Antibody Fv variants against toxin HicA

Target, toxin HicA: MTTPQKYRDVARFLRSRGWERTRQRGSHEVWSRTGGGAAFTLAQHRGEVSPGLIRQLQAAFDDTPSEWN

Starting Fv, with heavy (HC) and light (LC) chains each numbered sequentially: VH: EVQLVQSGAEVKKPGASVKVSCKASGYTFTKIHIHWVRQAPGQGLEWIGGIYPGSGVTKYRQKFQGRVTMTADTSTSTVYMELSSLRSEDTAVYYCARGNPIDYDTYKESGLAVWGQGTLVTVSS VL: DVQVTQSPSSLSASVGDRVTITCRSSQSRHRGFIKFSVSWYLHKPGKAPQLLIYEISNRASGVPDRFSGSGSGTDFTLTISSLQPEDFATYYCMQSYAESETFGQGTKVEIK

Backbone model:
Amino acid sequence: MTTPQKYRDVARFLRSRGWERTRQRGSHEVWSRTGGGAAFTLAQHRGEVSPGLIRQLQAAFDDTPSEWN
Amino acid sequence: EVQLVQSGAEVKKPGASVKVSCKASGYTFTKIHIHWVRQAPGQGLEWIGGIYPGSGVTKYRQKFQGRVTMTADTSTSTVYMELSSLRSEDTAVYYCARGNPIDYDTYKESGLAVWGQGTLVTVSS
Amino acid sequence: DVQVTQSPSSLSASVGDRVTITCRSSQSRHRGFIKFSVSWYLHKPGKAPQLLIYEISNRASGVPDRFSGSGSGTDFTLTISSLQPEDFATYYCMQSYAESETFGQGTKVEIK
């Protein structure tokens, strides 16, 4: 069962995988992968990332943190 | 005019390291990714990794993790790729290539638009 | 690990022929908030590769309109509507994923 995760923990994970925040528009941020054409929009609410967005990250990345389950 | 100019051919022995340079000009160096791609004789293109010069953040293909290091020098607009513990199967032409910016506001890139001329690295005993 | 396979590995064709090259990945792409991309390249011996198509179907600057790209999911196609003498080359697709870029093995287009 996926739970909300703290934004800072999600951002740390993304940076550990070579992603960086490249733009911010209010509560929405564009993150881009170094060396590739992949990008996505990360949204947060009160410092948390929704379970729905966490599930999308789990589907796209290998070996996401086990505490996200 | 956007250009990527690479350093000259190298001949190395097994176990050595090689460092190839890629000097960029004609655009904002820190804003677009630089990738490295190689082609061994008789083989296809193989992506090695890339670097975002604005942050220095890198990503490498897993098979090269631990043997490759990419760095950027913003003062000279130059990216370097160093490959260590060389083997004969590392003999290849190595290319640097710049990403293809499709939206500067979102820093979106798709494809490898500009390529260096290639650097032949030969690993032989 | 995602594998990218091009089909065919080689083909023989004449000037004027319609050529179709397929690029297939071993895994479905995920479509949530992460956007993945496919690009196509032309490569001739002794020259650097040339970008033809980016983001699945967009022609790069200066690329003739006889080149087109399409596809979705795991299957993508490059089409050359009427092969010209300068089009005899090796073609590569590259698929972009969350953590890597992966080239197909290449398709050599030879004169018949």

All structures and outcomes here were predicted by a model, and none was measured in an experiment.

1. Binding-wise, the LC p.Ala98Ser variant was predicted to be essentially unchanged. The mutation added a hydroxyl to a small CDR-L3 side chain. Neither design could be placed reliably on the target, so no contacts could be compared, and the starting Fv remained the parent.

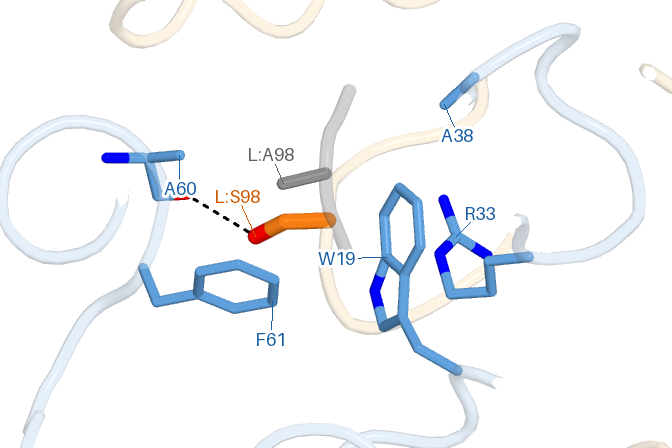
LC p.Ala98Ser near target Trp19, Ala60 and Phe61, with the old side chain gray, the new one orange and target residues blue. Here and below, any dashes link polar atoms that lie close in one sampled model; the discussion ignores those that don't recur across predictions.

2. The binder bearing LC p.Phe33Met and LC p.Ser100Asp performed like the parent in the prediction. The flexible, nonpolar methionine in CDR-L1 lay against target Phe40, Leu53, Gln56 and Leu57, while the backbone of LC Asp100 hydrogen-bonded to target Arg33. These contacts brought no clear advantage, and neither mutation was kept.

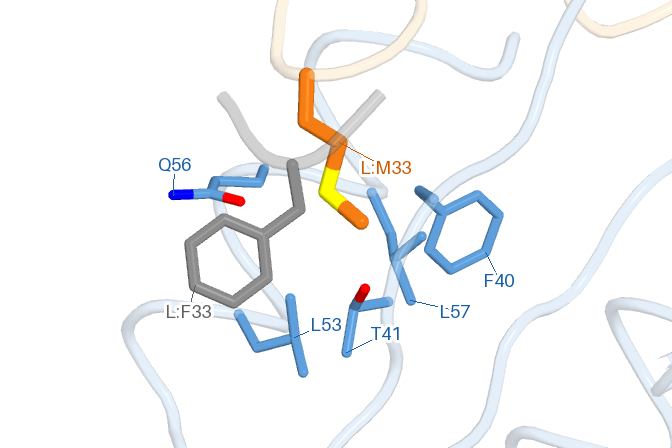
LC p.Phe33Met with target Phe40, Leu53, Gln56 and Leu57.

3. The pair HC p.Ile32Leu and LC p.Tyr97Phe was expected to strengthen the complex with the target. Unlike the parent, this variant had a well-defined pose. LC Phe97 in CDR-L3 rested on target Ala60, whereas HC Leu32 in CDR-H1 made no consistent contact. Losing a hydroxyl may have suited the nonpolar alanine, but neither mutation was tested alone. Both passed into the new parent.

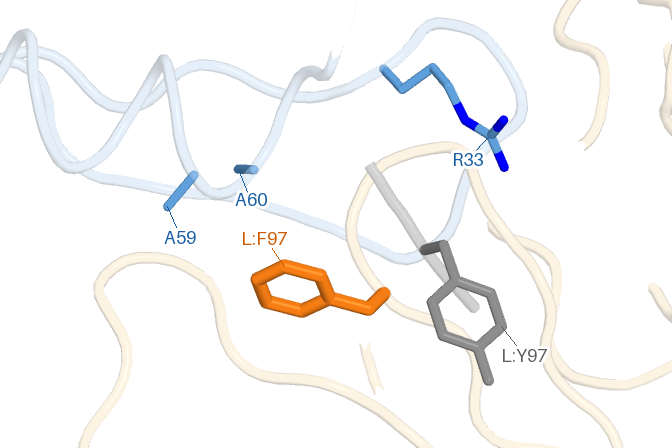
LC p.Tyr97Phe with target Arg33, Ala59 and Ala60.

4. Modelled binding to the target under HC p.Lys59Ser, LC p.Ile34Val and LC p.Ala98Leu was impaired. In the parent, HC Lys59 formed a salt bridge with target Asp62, despite lying near the like-charged target Arg17. LC Ile34 touched target Phe40, and LC Ala98 touched target Ala60. The variant had no reliable pose, leaving the lost charge, the shorter valine and the bulkier leucine all as possible causes. The parent was retained.

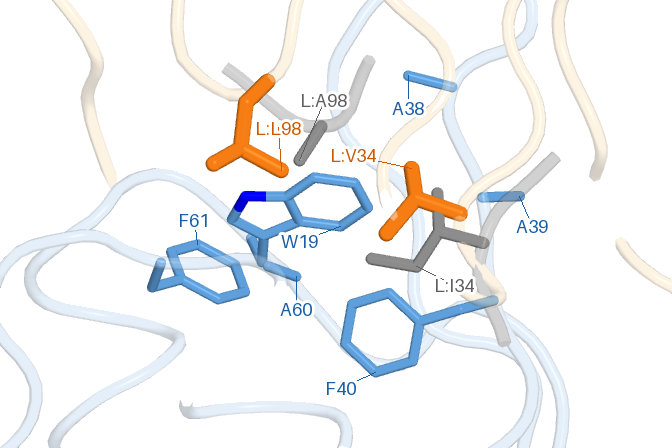
LC p.Ala98Leu and LC p.Ile34Val with target Phe40, Ala60 and Phe61.

5. Computed affinity following LC p.Phe33Leu turned out about the same. Leucine covered the same target residues as phenylalanine (Phe40, Leu53, Gln56 and Leu57), and neighbouring LC Ile34 gained contact with target Phe61. This largely hydrophobic patch apparently did not require an aromatic ring. The mutation was not carried forward.

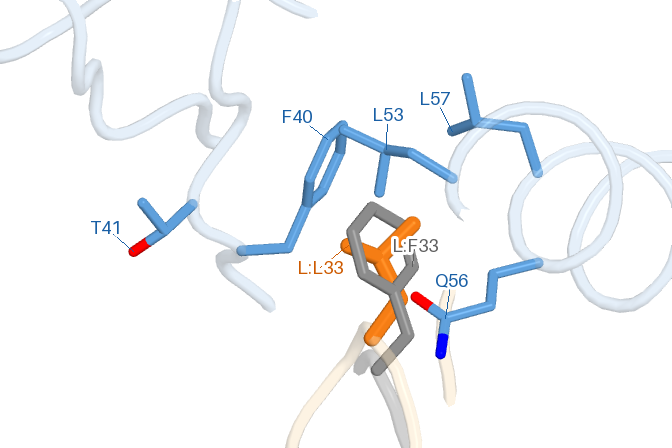
LC p.Phe33Leu with target Phe40, Leu53, Gln56 and Leu57.

6. The interaction made by the LC p.Glu101Gln variant was predicted to be far weaker than the parent's. The amide preserved the size of this CDR-L3 side chain but removed its charge, and the Fv could no longer be placed with confidence. The glutamate had made no consistent target contact, so the contacts did not explain the loss. Glutamate stayed.

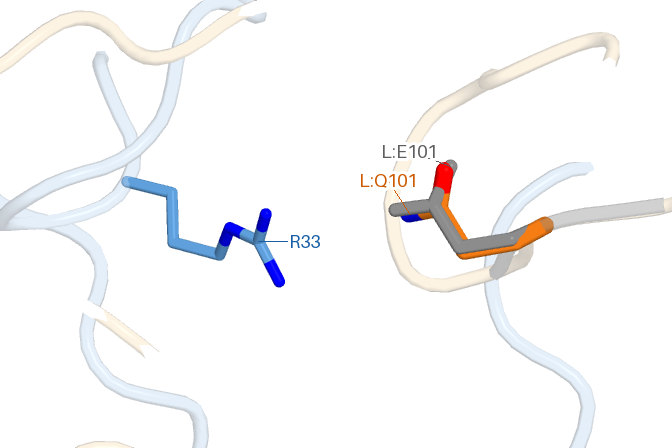
LC p.Glu101Gln near target Arg33, with the variant laid onto the parent's pose.

7. Binding-wise, the variant with HC p.Thr58Leu, LC p.Ile34Leu and LC p.Glu99Asp was modelled as impaired. The parent's LC Glu99 lay among target Arg17, Trp19, Arg33 and Phe61, forming a salt bridge with Arg17. Aspartate, one methylene shorter, may have reached less well, and leucine may have altered the fit of LC residue 34 on target Phe40. HC Thr58 had no stable contact. The variant's pose was too uncertain to check these ideas, and it was dropped.

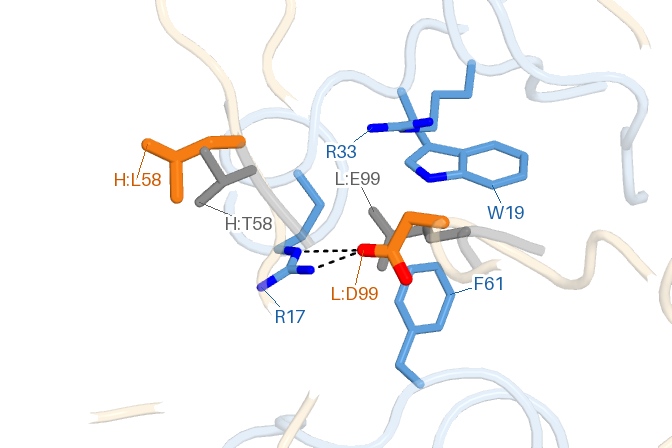
LC p.Glu99Asp and HC p.Thr58Leu with target Arg17, Trp19, Arg33 and Phe61.

8. The binder bearing HC p.His33Gln, HC p.Thr58Asp and LC p.Ile34Leu was predicted to underperform the parent by a wide margin. This round removed a CDR-H1 ring that had rested on target Arg33 and Gly35, added a charge to CDR-H2 and again changed the side-chain branching beside target Phe40. No dependable pose emerged, and no single mutation could be blamed. The parent stood.

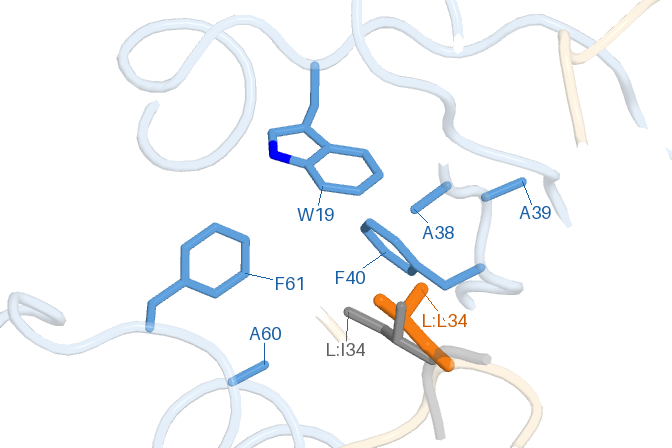
LC p.Ile34Leu with target Ala38, Ala39, Phe40 and Phe61.

9. HC p.Glu109His was expected to strengthen the complex greatly. The CDR-H3 glutamate had touched target Gly35, whereas histidine hydrogen-bonded to target Ser32 and lay against Ser32, Gly37 and Ala39. The pose shifted: the HC Lys31 backbone bonded to target Thr34, and HC His33 bonded to the target's Arg17 backbone and touched its Gly18. HC Lys59 escaped the like charge of target Arg17, while HC Tyr52 left target Thr34. A mostly neutral, polar ring plausibly suited these small, uncharged target residues better than a carboxylate. This variant became the parent.

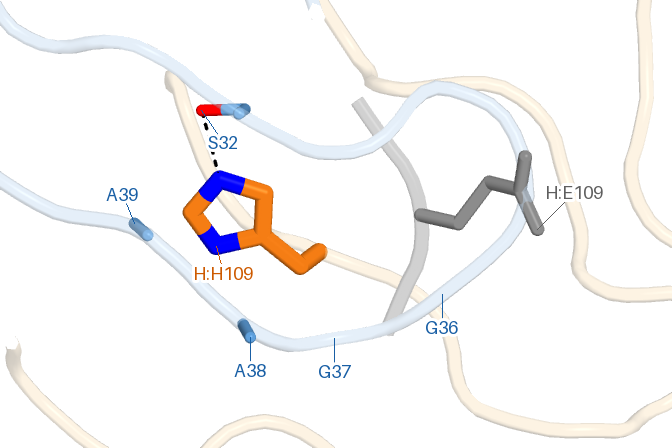
HC p.Glu109His with target Ser32, Gly37 and Ala39, the old binder laid onto the new pose.

10. Predicted binding under HC p.Leu32Arg was impaired. In the shifted pose, leucine sat against target Thr34, which arginine only grazed. A long, charged side chain was probably a poor substitute for compact nonpolar packing on this loop. Leucine was retained.

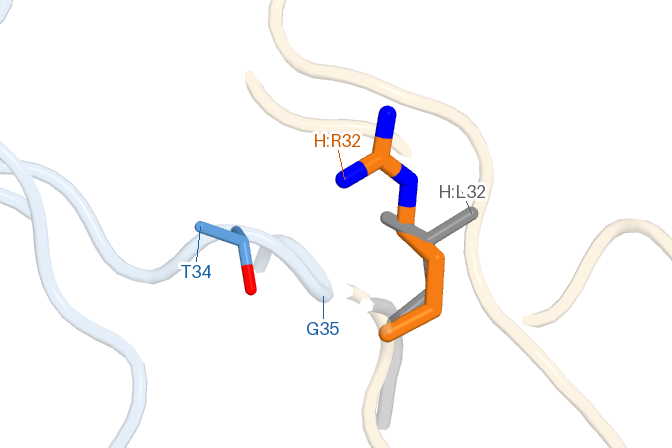
HC p.Leu32Arg with target Thr34 and Gly35.

11. Modelled affinity following HC p.His33Leu, LC p.Ala98Val and LC p.Glu101Asp turned out much lower. HC His33 had hydrogen-bonded to the target backbone at Arg17 and Gly35. Leucine's side chain could not do so, and it touched target Thr34 instead. The pose moved, and HC Lys31 lost its bond to that threonine. LC Val98 added contacts with target Arg33 and Phe61, and LC Asp101 preserved the salt bridge to target Arg33 that glutamate made in this parent. Losing histidine was thus a plausible but unproven cause. All three mutations were discarded.

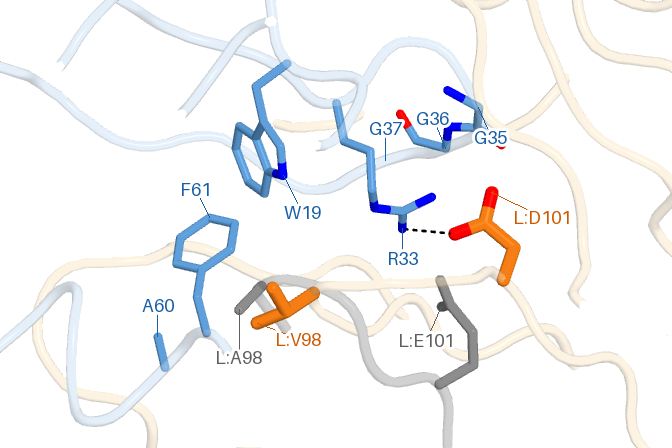
LC p.Ala98Val and LC p.Glu101Asp with target Arg33, Ala60 and Phe61.

12. The interaction made by the HC p.Val57Tyr variant gained predicted strength over the parent. Both side chains at this CDR-H2 position lay against target Arg17, but tyrosine also hydrogen-bonded to it. Aromatic rings offer arginine a broad surface, so the ring, the hydroxyl or both may have helped. The gain came even though HC Ile102 left target Thr34 and LC Glu99 approached the like-charged target Asp62. Tyrosine was carried forward.

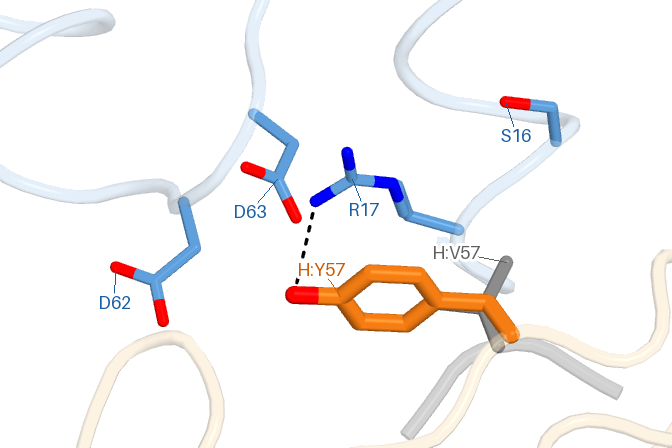
HC p.Val57Tyr with target Ser16, Arg17 and Asp62.

13. Binding-wise, the variant with HC p.His33Asp, HC p.Tyr57Phe and HC p.Ile102Leu was computed to be impaired. Aspartate formed a salt bridge with target Arg33 but lost histidine's packing and its bonds to the target backbone at Arg17 and Thr34. Phenylalanine stayed on target Arg17 without a hydrogen bond, and leucine traded target Ser32 for Thr34. The new charge pair apparently could not offset the combined losses, and the parent remained.

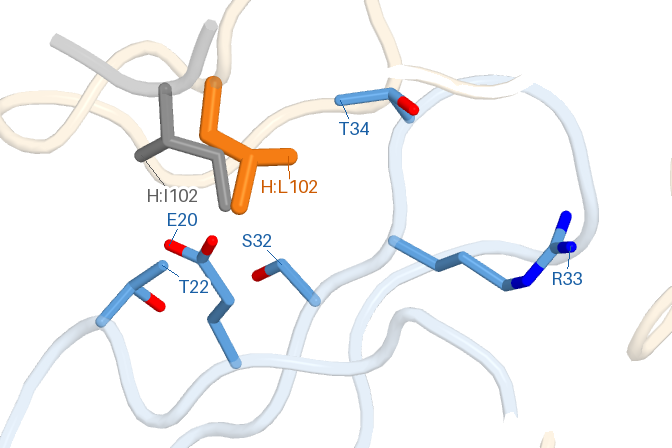
HC p.Ile102Leu with target Glu20, Thr22, Ser32 and Thr34.

14. The binder bearing HC p.Tyr104Ser, HC p.Gly111His and LC p.Phe33His outperformed the parent in the prediction. Serine gave up tyrosine's hydrogen bond to target Glu20 and its contact with target Thr22. Where glycine had only brushed target Gly35, HC His111 bonded to that residue's backbone and lay on target Gly36 and Gly37. LC His33 kept most of phenylalanine's packing and added hydrogen bonds to target Gln56 and, backbone to backbone, target Thr41. The new polar contacts may have outweighed the losses, though their shares were unknown. All three mutations entered the parent.

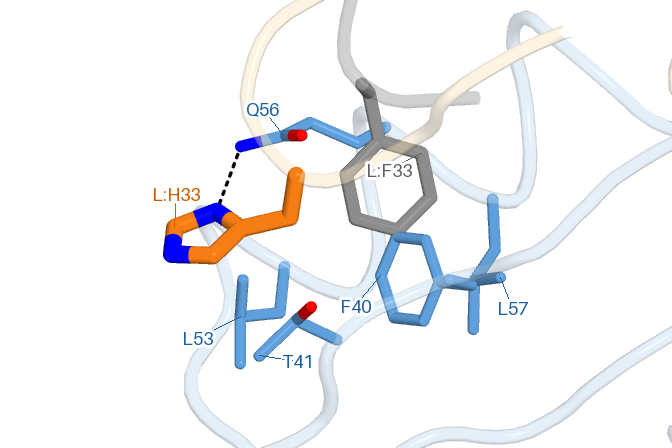
LC p.Phe33His with target Phe40, Thr41, Leu53 and Gln56.

15. Together, HC p.Tyr57Phe, HC p.His111Leu and LC p.Ser37Asp were expected to leave the complex about as strong as before. Phenylalanine and leucine lost the hydrogen bonds to target Arg17 and Gly35 but still touched target Arg17 and Gly36, respectively. LC Asp37 kept serine's backbone pairing with target Gly37, and the LC Ala98 backbone gained a bond to target Trp19. The lost bonds were presumably dispensable or compensated. The parent was kept.

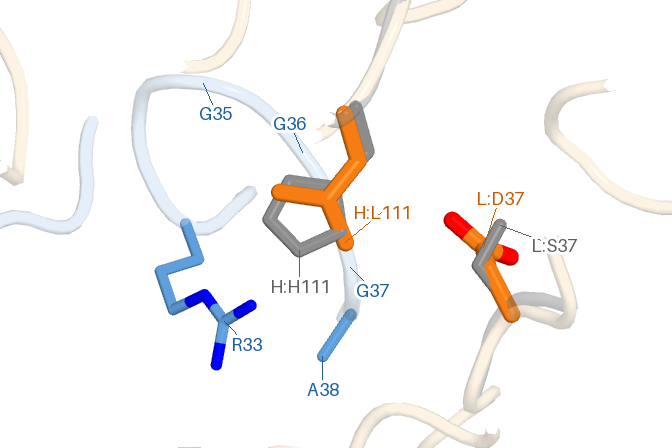
HC p.His111Leu and LC p.Ser37Asp with target Gly35, Gly36 and Gly37.

16. Predicted binding under HC p.Ile102Tyr and LC p.Glu101Trp was severely impaired. Tyrosine stayed on target Thr22 and also reached target Ser32, but nearby HC Tyr107 and HC His109 lost packing. Tryptophan gave up the salt bridge with target Arg33 and scarcely reached target Gly35. Losing that charge was a likely contributor, given round 6, although the bulkier tyrosine may also have disturbed CDR-H3. Neither mutation was kept.

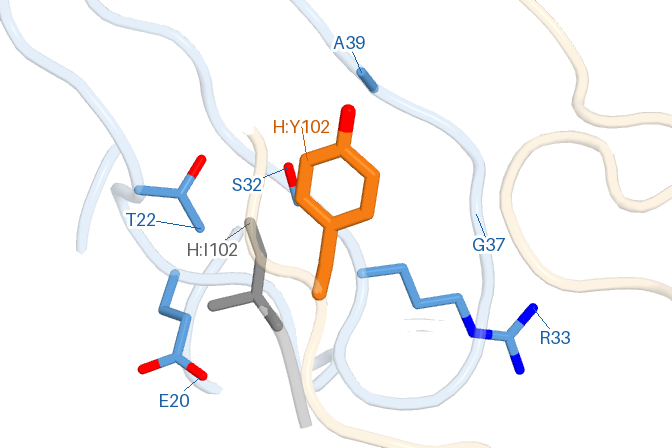
HC p.Ile102Tyr with target Glu20, Thr22 and Ser32.

The best design overall was the round 14 variant, which had a confidently modelled interface and was predicted to bind far better than the starting Fv. It carried p.Ile32Leu, p.Val57Tyr, p.Tyr104Ser, p.Glu109His and p.Gly111His in HC, and p.Phe33His and p.Tyr97Phe in LC.

Its sequence: VH: EVQLVQSGAEVKKPGASVKVSCKASGYTFTKLHIHWVRQAPGQGLEWIGGIYPGSGYTKYRQKFQGRVTMTADTSTSTVYMELSSLRSEDTAVYYCARGNPIDSDTYKHSHLAVWGQGTLVTVSS VL: DVQVTQSPSSLSASVGDRVTITCRSSQSRHRGHIKFSVSWYLHKPGKAPQLLIYEISNRASGVPDRFSGSGSGTDFTLTISSLQPEDFATYYCMQSFAESETFGQGTKVEIK

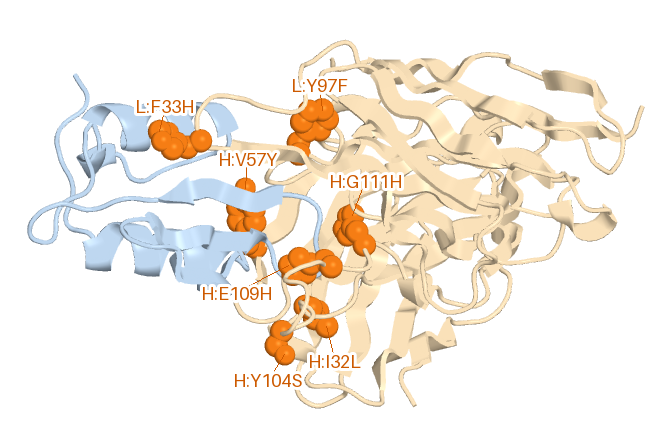
The whole final complex, with the target pale blue, the binder pale orange and side chains that differ from the start as orange spheres.

The predictions favored a binder that gripped the target stretch from Ser32 to Ala39, largely through its backbone. The clearest preference was histidine over glutamate at HC 109. Leucine suited HC 32 better than arginine, while HC 111 appeared to accept histidine or leucine. Around target Arg17, the favored residues were tyrosine at HC 57, with phenylalanine possibly tolerated, and histidine at HC 33. Salt bridges joined LC Glu99 to target Arg17, LC Glu101 to target Arg33, and HC Lys59 to target Asp62. The target patch of Phe40, Leu53 and Gln56 accepted phenylalanine or leucine at LC 33, and the best design placed a hydrogen-bonding histidine there.

The predictions disfavored removing the charge at LC 101. They also argued for keeping HC His33, HC Lys59, LC Ile34 and LC Glu99, though less firmly, since these were only ever replaced alongside other mutations.